The target is a MobA/VirD2-like nuclease domain-containing protein from Ruminococcus, possibly a single domain of it: MGIFKVIRNTSDELHYLYNVLNYTMGIHTDYDKRYSPNVDIYNAYEQFLSVKKYFGKTSGNPAFHFIVVYDARSTWGDNYERAESMSRSIAAYFSDKYQIVYAIHRKPCSKRYGGCSSVYHAHFVMNSVSYIDGTMFAGNRSELYAFLDYIKRVTGDKSWVTQYGSEKGKGYQGVSDAVAV

The starting design is a 63-residue minibinder: LPVLEVQKFVLGLSEEEFEEIKKEVEKYMEELKAKGLSERKILAKAVQKMVELYEERQERKRR

Here is the predicted structure of the unmutated complex.
């Protein structure tokens, strides 16, 4: 079973964006690697902010933070290269319209799901403002389900748990997509 | 195109750097158009190409 997690920001907007791009994305990476199809990863904060300034949209939610934990029974989380390859395909859902950065994190095995669920998982941070036309991503449930449906298609994995978290506290609002369908 | 001007601003390109990169990107965009890609895909690939060319220039400067 995979995990699709959306992190909600409740802190200072500018500090959050800087910290997530420059600290959180890098803290658990093997090889100190971050990736993007459409920003220079060493200047991602400044480039995200530049898009916001260009379109005059510097307030509100600065970015969306997604976490994808691959099912250990699938091959996507087995090693770094497979996880990176699939995560690149997942980022492509948004990269045509939004700046997006991703990184592959290594986590210890979780006994909660009957042993190890995955060795590798992906973090994605996406600008809330489109570099194409300044359109803001709303992050409503319909948009998030459409993204999860895409993830199901490209991974070939049908069973996902959804979770909602917070930077300031633990919030769990998961909806299981397990086998009942 | 507006997206190229956005990227000039985002990457902090000088007028000279932008004109050089723009020539390569516009040629690339024409090739993609000839292959029948949608306008949205062409614009996204143009941005990707601009970032790649920018990164190559930064790498030459740093050695």
């Amino acid at each position: 079973m995979g995990i699709f997690k959306v992190i909600r920001n409740t802190s200072d907007e500018l500090h959050y964006l800087y910290n997530v791009l420059n600290y959180t994305m890098g803290i658990h990476t093997d090889y100190d690697k971050r990736y993007s199809p459409n920003v220079d990863i060493y200047n991602a904060y400044e480039q995200f902010l530049s898009v916001k300034k260009y379109f005059g949209k510097t307030s509100g939610n600065p970015a969306f933070h997604f976490i994808v934990v691959y099912d250990a029974r699938s091959t996507w989380g087995d090693n770094y290269e497979r996880a990176e390859s699939m995560s690149r395909s997942i980022a492509a859902y948004f990269s045509d319209k939004y700046q997006i950065v991703y990184a592959i994190h290594r986590k210890p095995c979780s006994k909660r799901y009957g042993g190890c669920s995955s060795v590798y998982h992906a973090h994605f941070v996406m600008n809330s403002v489109s570099y194409i036309d300044g359109t803001m991503f709303a992050g409503n449930r319909s948009e998030l389900y459409a993204f999860l449906d895409y993830i199901k298609r490209v991974t070939g994995d049908k069973s996902w748990v959804t979770q909602y978290g917070s930077e300031k506290g633990k919030g769990y609002q998961g909806v299981s997509d397990a086998v009942a369908v | 195109l507006p997206v190229l001007e956005v990227q000039k601003f985002v990457l902090g390109l000088s007028e000279e750097e932008f004109e050089e990169i723009k020539k390569e990107v516009e040629k690339y965009m024409e090739e993609l158009k000839a292959k029948g890609l949608s306008e949205r895909k062409i614009l996204a690939k143009a941005v990707q190409k601009m970032v790649e060319l920018y990164e190559e220039r930064q790498e030459r400067k740093r050695r």

The site on the target combines a helical patch (Gln47, Ser50, Val51, Tyr54 and Phe55) with a mostly loop surface that includes Pro37 through Asp40, Ser95, Asp96, Tyr131 and Ile132. The binder's first helix covers the helical patch, and its third lies along the loops. Both chains have a Tyr54.

All structures and binding outcomes here are predictions, with no experimental measurements behind them.

## Candidate 1

Q: What happens on changing Val10 to Pro in the binder's first helix?

A: The candidate is predicted to bind far worse. Val10 rests against target Gln47, Ser50 and Val51, whereas the proline version cannot be placed reliably. Proline lacks a backbone amide hydrogen and may distort the helix here.

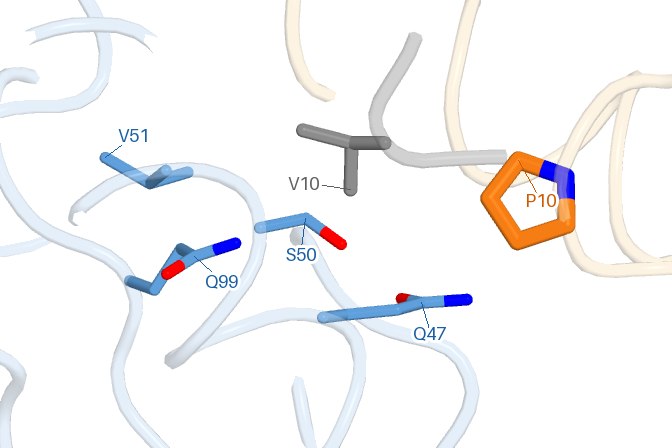
Val10 to Pro, overlaid on the earlier pose near target Gln47, Ser50 and Val51, with the old side chain gray, the new one orange and target residues blue. These views use one predicted model apiece and draw its polar contacts as dashes; a bond that most other predictions lack is treated as absent in the text.

## Candidate 2

Q: How do Arg40 to Tyr, Lys41 to His and Tyr54 to Ser, all in the third helix, affect the binder?

A: They are expected to reduce affinity sharply. Position 40 moves from target Asp96 to Lys97 and Ile132, His41 gives up lysine's salt bridge to Asp96, and the small Ser54 loses touch with target Asp40. Any of these changes could contribute.

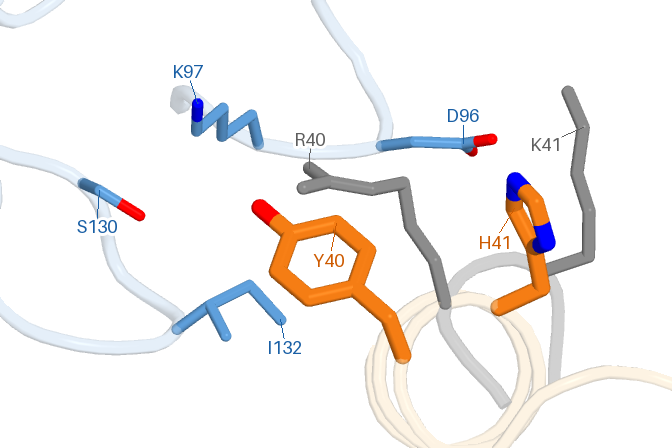
Arg40 to Tyr and Lys41 to His near target Asp96, Lys97 and Ile132.

## Candidate 3

Q: What about binder Arg40 to Phe with Tyr54 to Ala?

A: Binding is far less likely, by the model. The original residues meet target Asp96 and Asp40 respectively, and the candidate has no dependable pose. Like candidate 2, it makes position 40 aromatic while shrinking position 54, so the effects cannot be separated.

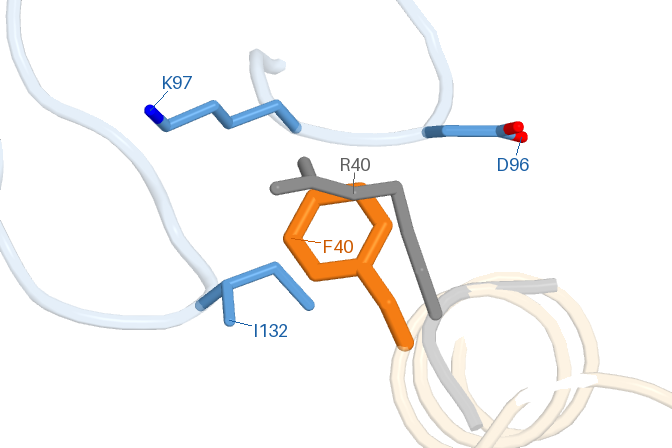
Arg40 to Phe near target Asp96, Lys97 and Ile132.

## Candidate 4

Q: What follows from Arg40 to Gln and Leu43 to Gln in the third helix?

A: The pair is predicted to bind better, and both mutations are carried forward. Position 40 trades target Asp96 for Lys97, while position 43 still only grazes target Ile132. A neutral amide may suit Lys97 better than a positive charge, but neither mutation is tested alone.

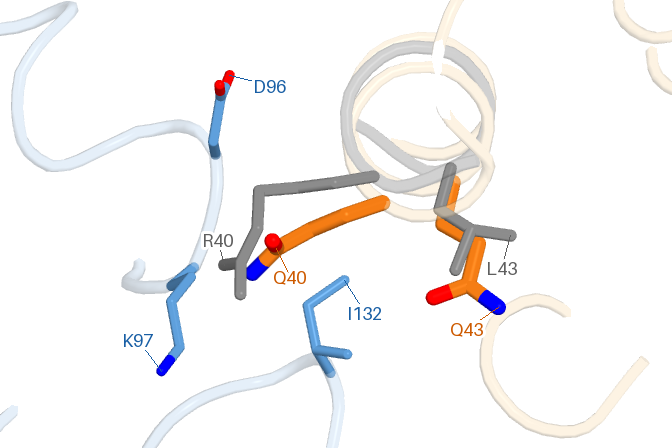
Arg40 to Gln and Leu43 to Gln near target Asp96, Lys97 and Ile132.

## Candidate 5

Q: How does the best design so far respond to Leu11 to Tyr and Gln48 to Met?

A: It is expected to become a much weaker binder. Tyr11 presses on target Gln47, which leucine only brushed, and Met48 adds target Ser95 to glutamine's contact with Pro37. However, binder Val3 loses target Tyr131 and Val10 loses target Val51, which may outweigh the gains.

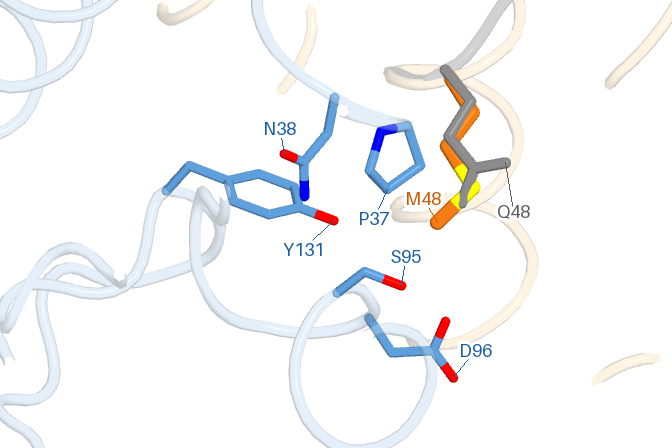
Gln48 to Met near target Pro37 and Ser95.

## Candidate 6

Q: What is the effect of Val10 to Thr with Gln43 to Ile?

A: Predicted binding is far worse. Ile43 sits more closely against target Ile132, but Thr10, valine-sized yet polar, holds no lasting contact. The binder shifts, making new first-helix contacts while its Phe9 leaves target Ser50 and Tyr54. This suggests that position 10 needs to be nonpolar.

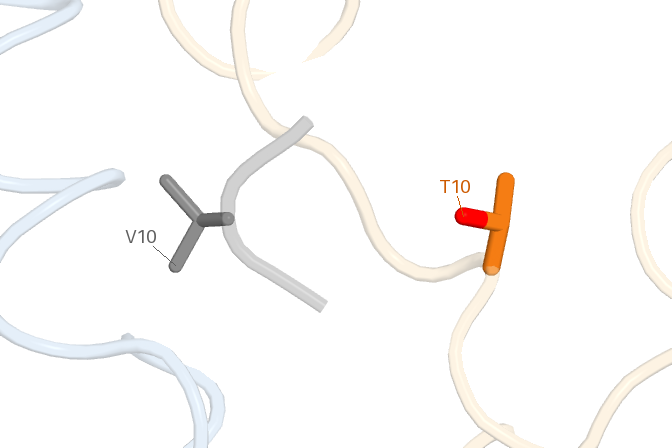
Val10 to Thr, with the old binder overlaid on the new pose and no target residue near enough to draw.

## Candidate 7

Q: How do Gln7 to Arg, Phe9 to Tyr and Glu55 to Arg fare together?

A: They are expected to reduce affinity greatly. Arg7 gains hydrogen bonds to target Gln47 and the Asn38 backbone, and Arg55 removes a negative charge beside target Asp40. Yet position 9 disengages, and binder Val3, Val6 and Gln40 lose contacts. The hydrogen bonds apparently cannot replace that packing.

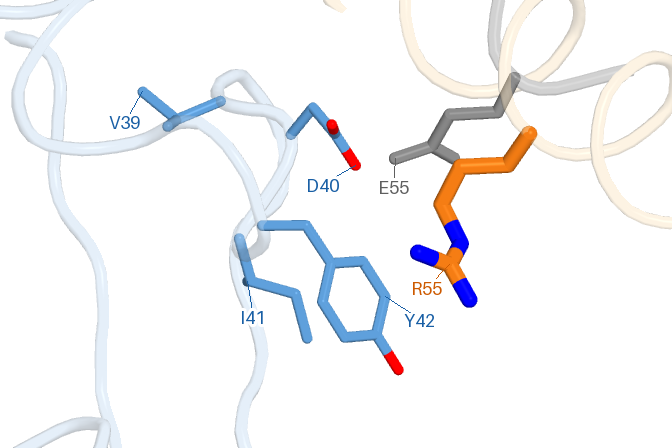
Glu55 to Arg near target Asp40 and Tyr42.

## Candidate 8

Q: What comes of Val10 to Asn, Gln43 to Phe and Gln48 to Ile?

A: By the model, this candidate is much less likely to bind. The old residues meet the target's helical patch, Ile132 (lightly) and Pro37 respectively; the new ones yield no trustworthy pose. Polarity at position 10 is a plausible but unisolated cause.

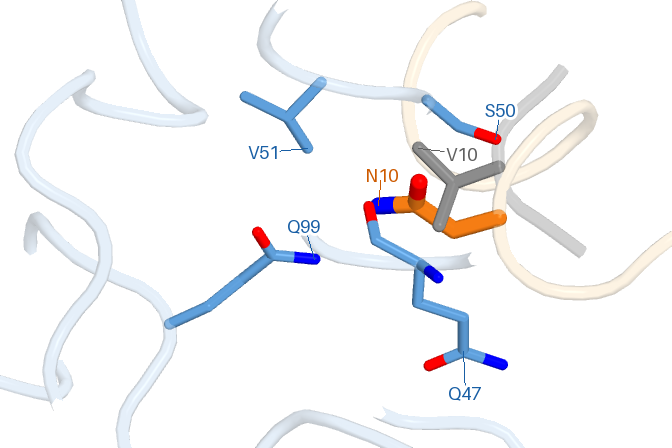
Val10 to Asn near target Gln47, Ser50 and Val51.

## Candidate 9

Q: What does Glu55 to Met, in the third helix, do on its own?

A: It is expected to enhance affinity and joins the best design so far. Glutamate puts a negative charge near target Asp40, whereas methionine lies against Asp40 and Tyr42. The gain probably comes from exchanging repulsion for packing. Arginine also removes the like charge in candidate 7, but two other mutations obscure its effect.

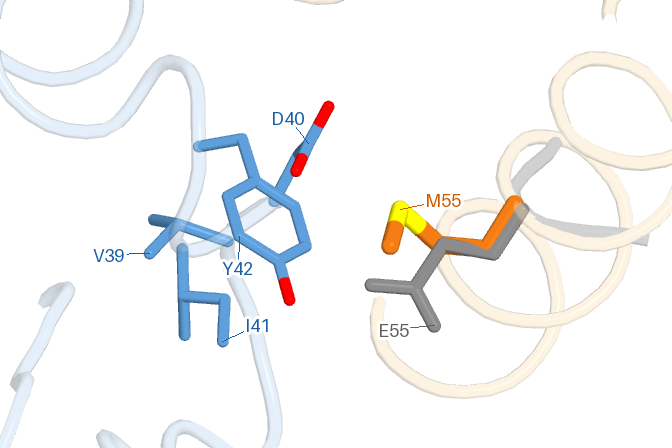
Glu55 to Met near target Asp40 and Tyr42.

## Candidate 10

Q: How does the binder fare with Leu1 to Tyr, Leu11 to Thr and Tyr54 to Glu?

A: It is predicted to bind much worse. Position 1 stays free of the target and position 11 remains marginal, but Glu54 replaces aromatic packing against target Asp40 with a like charge. That repulsion may explain why the pose shifts, taking binder Phe9 off the helical patch.

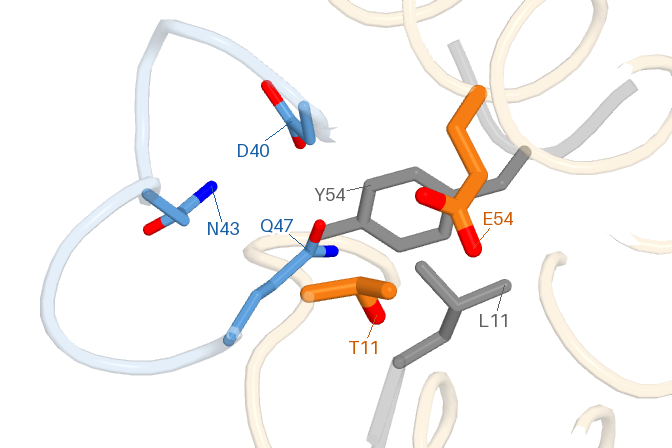
Tyr54 to Glu and Leu11 to Thr with target Asp40, Asn43 and Gln47.

## Candidate 11

Q: What results from binder Val3 to Leu, Val10 to Phe and Val51 to His?

A: A far weaker binder is expected. These valines contact target Tyr131, the helical patch, and Asn38 and Val39, respectively. With all three enlarged, no convincing pose emerges, perhaps because the bulk keeps the helices from seating.

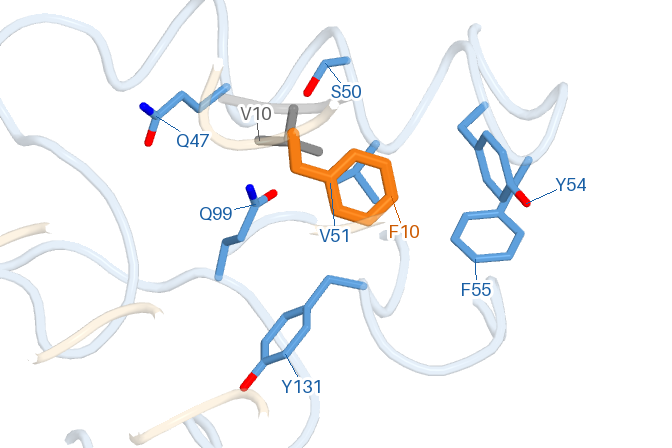
Val10 to Phe near target Ser50, Val51, Tyr54 and Tyr131.

## Candidate 12

Q: What about Ala44 to Pro, Gln48 to Met and Arg62 to Asn in the third helix?

A: This candidate is more likely to bind, by the model, and all three mutations are kept. Pro44 retains alanine's contact with target Asp96, Met48 reaches target Ser95 as well as Pro37, and position 62 stays off the interface. Binder Val3 moves from target Tyr131 to Ile132, and Lys41 loses its salt bridge to Asp96. Methionine's extra packing may help, but it also appears in candidate 5, so no single mutation earns the credit.

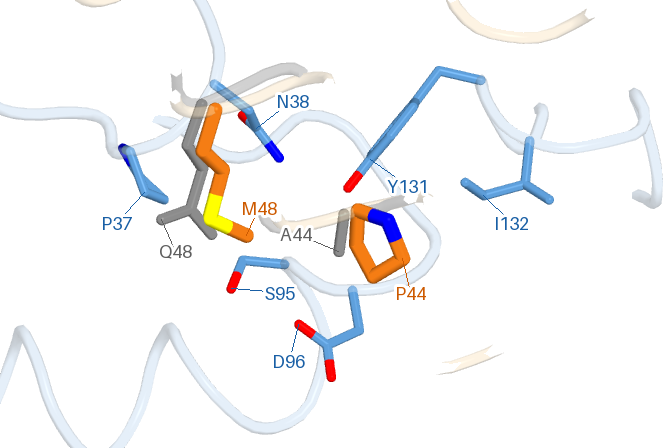
Gln48 to Met and Ala44 to Pro near target Pro37, Ser95 and Asp96.

## Candidate 13

Q: How do Phe9 to Leu, Val10 to Phe and Pro44 to Ile compare with the best design so far?

A: The combination is predicted to bind far worse. Phe10 reaches target Tyr54 and Tyr131 and makes a backbone hydrogen bond to Ser50, while Ile44 keeps target Asp96. But Leu9 loses Ser50, and binder Val3 and Val6 lose target Ile132 and Phe55. The large ring may gain its contacts at its neighbors' expense.

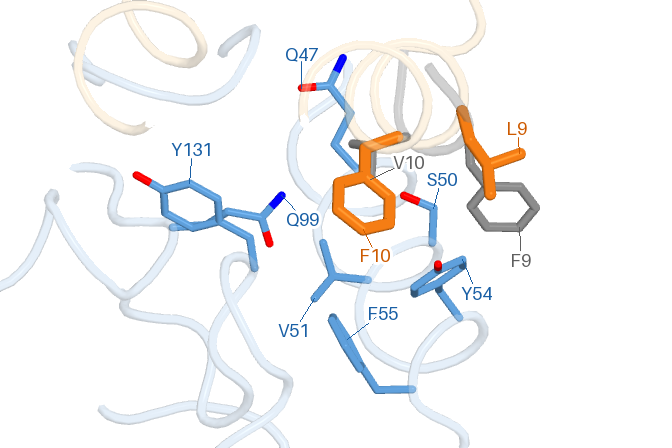
Val10 to Phe and Phe9 to Leu near target Ser50, Val51, Tyr54 and Tyr131.

## Candidate 14

Q: What does Phe9 to Tyr do alone?

A: Predicted binding is about the same, and Phe9 stays. Either ring rests on target Ser50 and Tyr54, so the hydroxyl seems tolerated. This hints that candidate 7's decline involves its arginines, although the surrounding design differs.

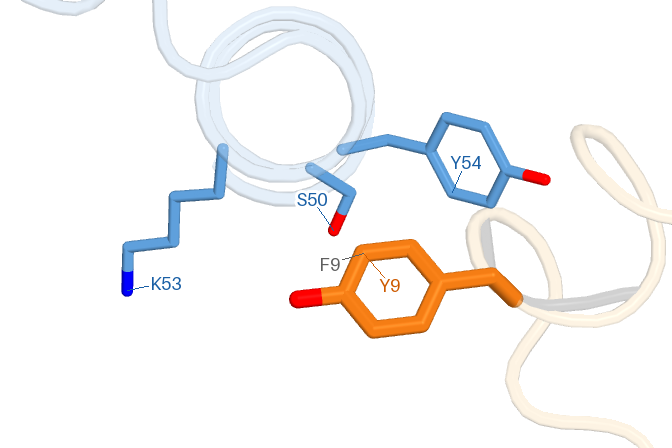
Phe9 to Tyr near target Ser50, Lys53 and Tyr54.

## Candidate 15

Q: What is the effect of Pro44 to Arg?

A: It is expected to reduce affinity steeply. Arg44 keeps contact with target Asp96, hydrogen bonds to its backbone and reaches Ile132, but binder Met48 loses target Pro37 and Ser95. The long side chain may prop the third helix away from the surface.

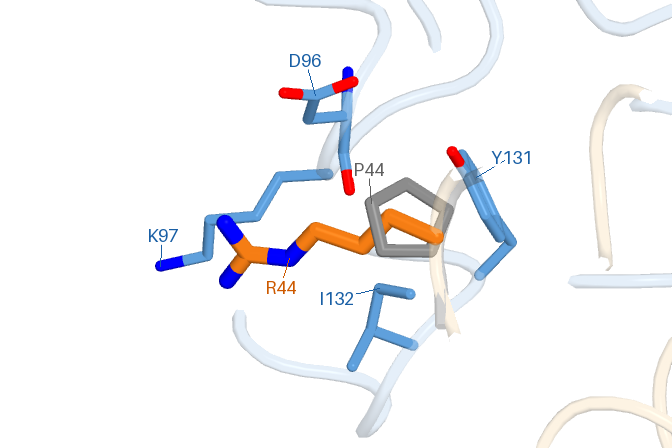
Pro44 to Arg near target Asp96 and Ile132.

## Candidate 16

Q: What follows from binder Val10 to Arg, Val47 to Leu and Tyr54 to Leu?

A: Binding becomes far less likely, by the model. The old residues cover the target's helical patch, Tyr131 and Asp40, and the candidate's placement is uncertain. A long, charged residue probably fits position 10 poorly, though the other mutations may contribute.

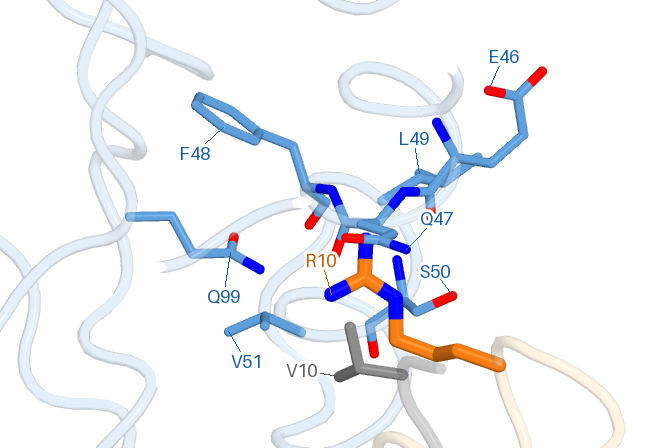
Val10 to Arg, overlaid on the earlier pose near target Gln47, Ser50 and Val51.

## What the target favors

The best design overall is candidate 12: LPVLEVQKFVLGLSEEEFEEIKKEVEKYMEELKAKGLSEQKIQPKAVMKMVELYMERQERKNR

It is predicted to bind far better than the start, with a confidently modelled interface. It carries Arg40 to Gln, Leu43 to Gln, Ala44 to Pro, Gln48 to Met, Glu55 to Met and Arg62 to Asn.

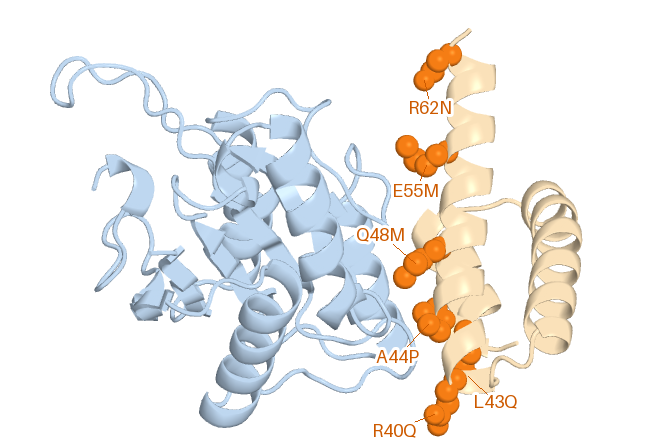
The final complex, with the target pale blue, the binder pale orange and side chains that differ from the start as orange spheres.

On the binder's first helix, the predictions favor compact nonpolar residues at 3, 6 and 10, with Phe or Tyr at 9. Every candidate replacing Val10 fares much worse, though only proline is tested alone.

On the third helix, they favor a compact residue at 44 beside target Asp96, and uncharged packing from binder Tyr54 and Met55 against target Asp40. Binder Val47, Met48 and Val51 fill the surface between, although their roles, like Tyr54's, are probed only in combination. The predictions argue against negative charge near target Asp40, arginine at 44, and new contacts that come at the cost of existing nonpolar packing.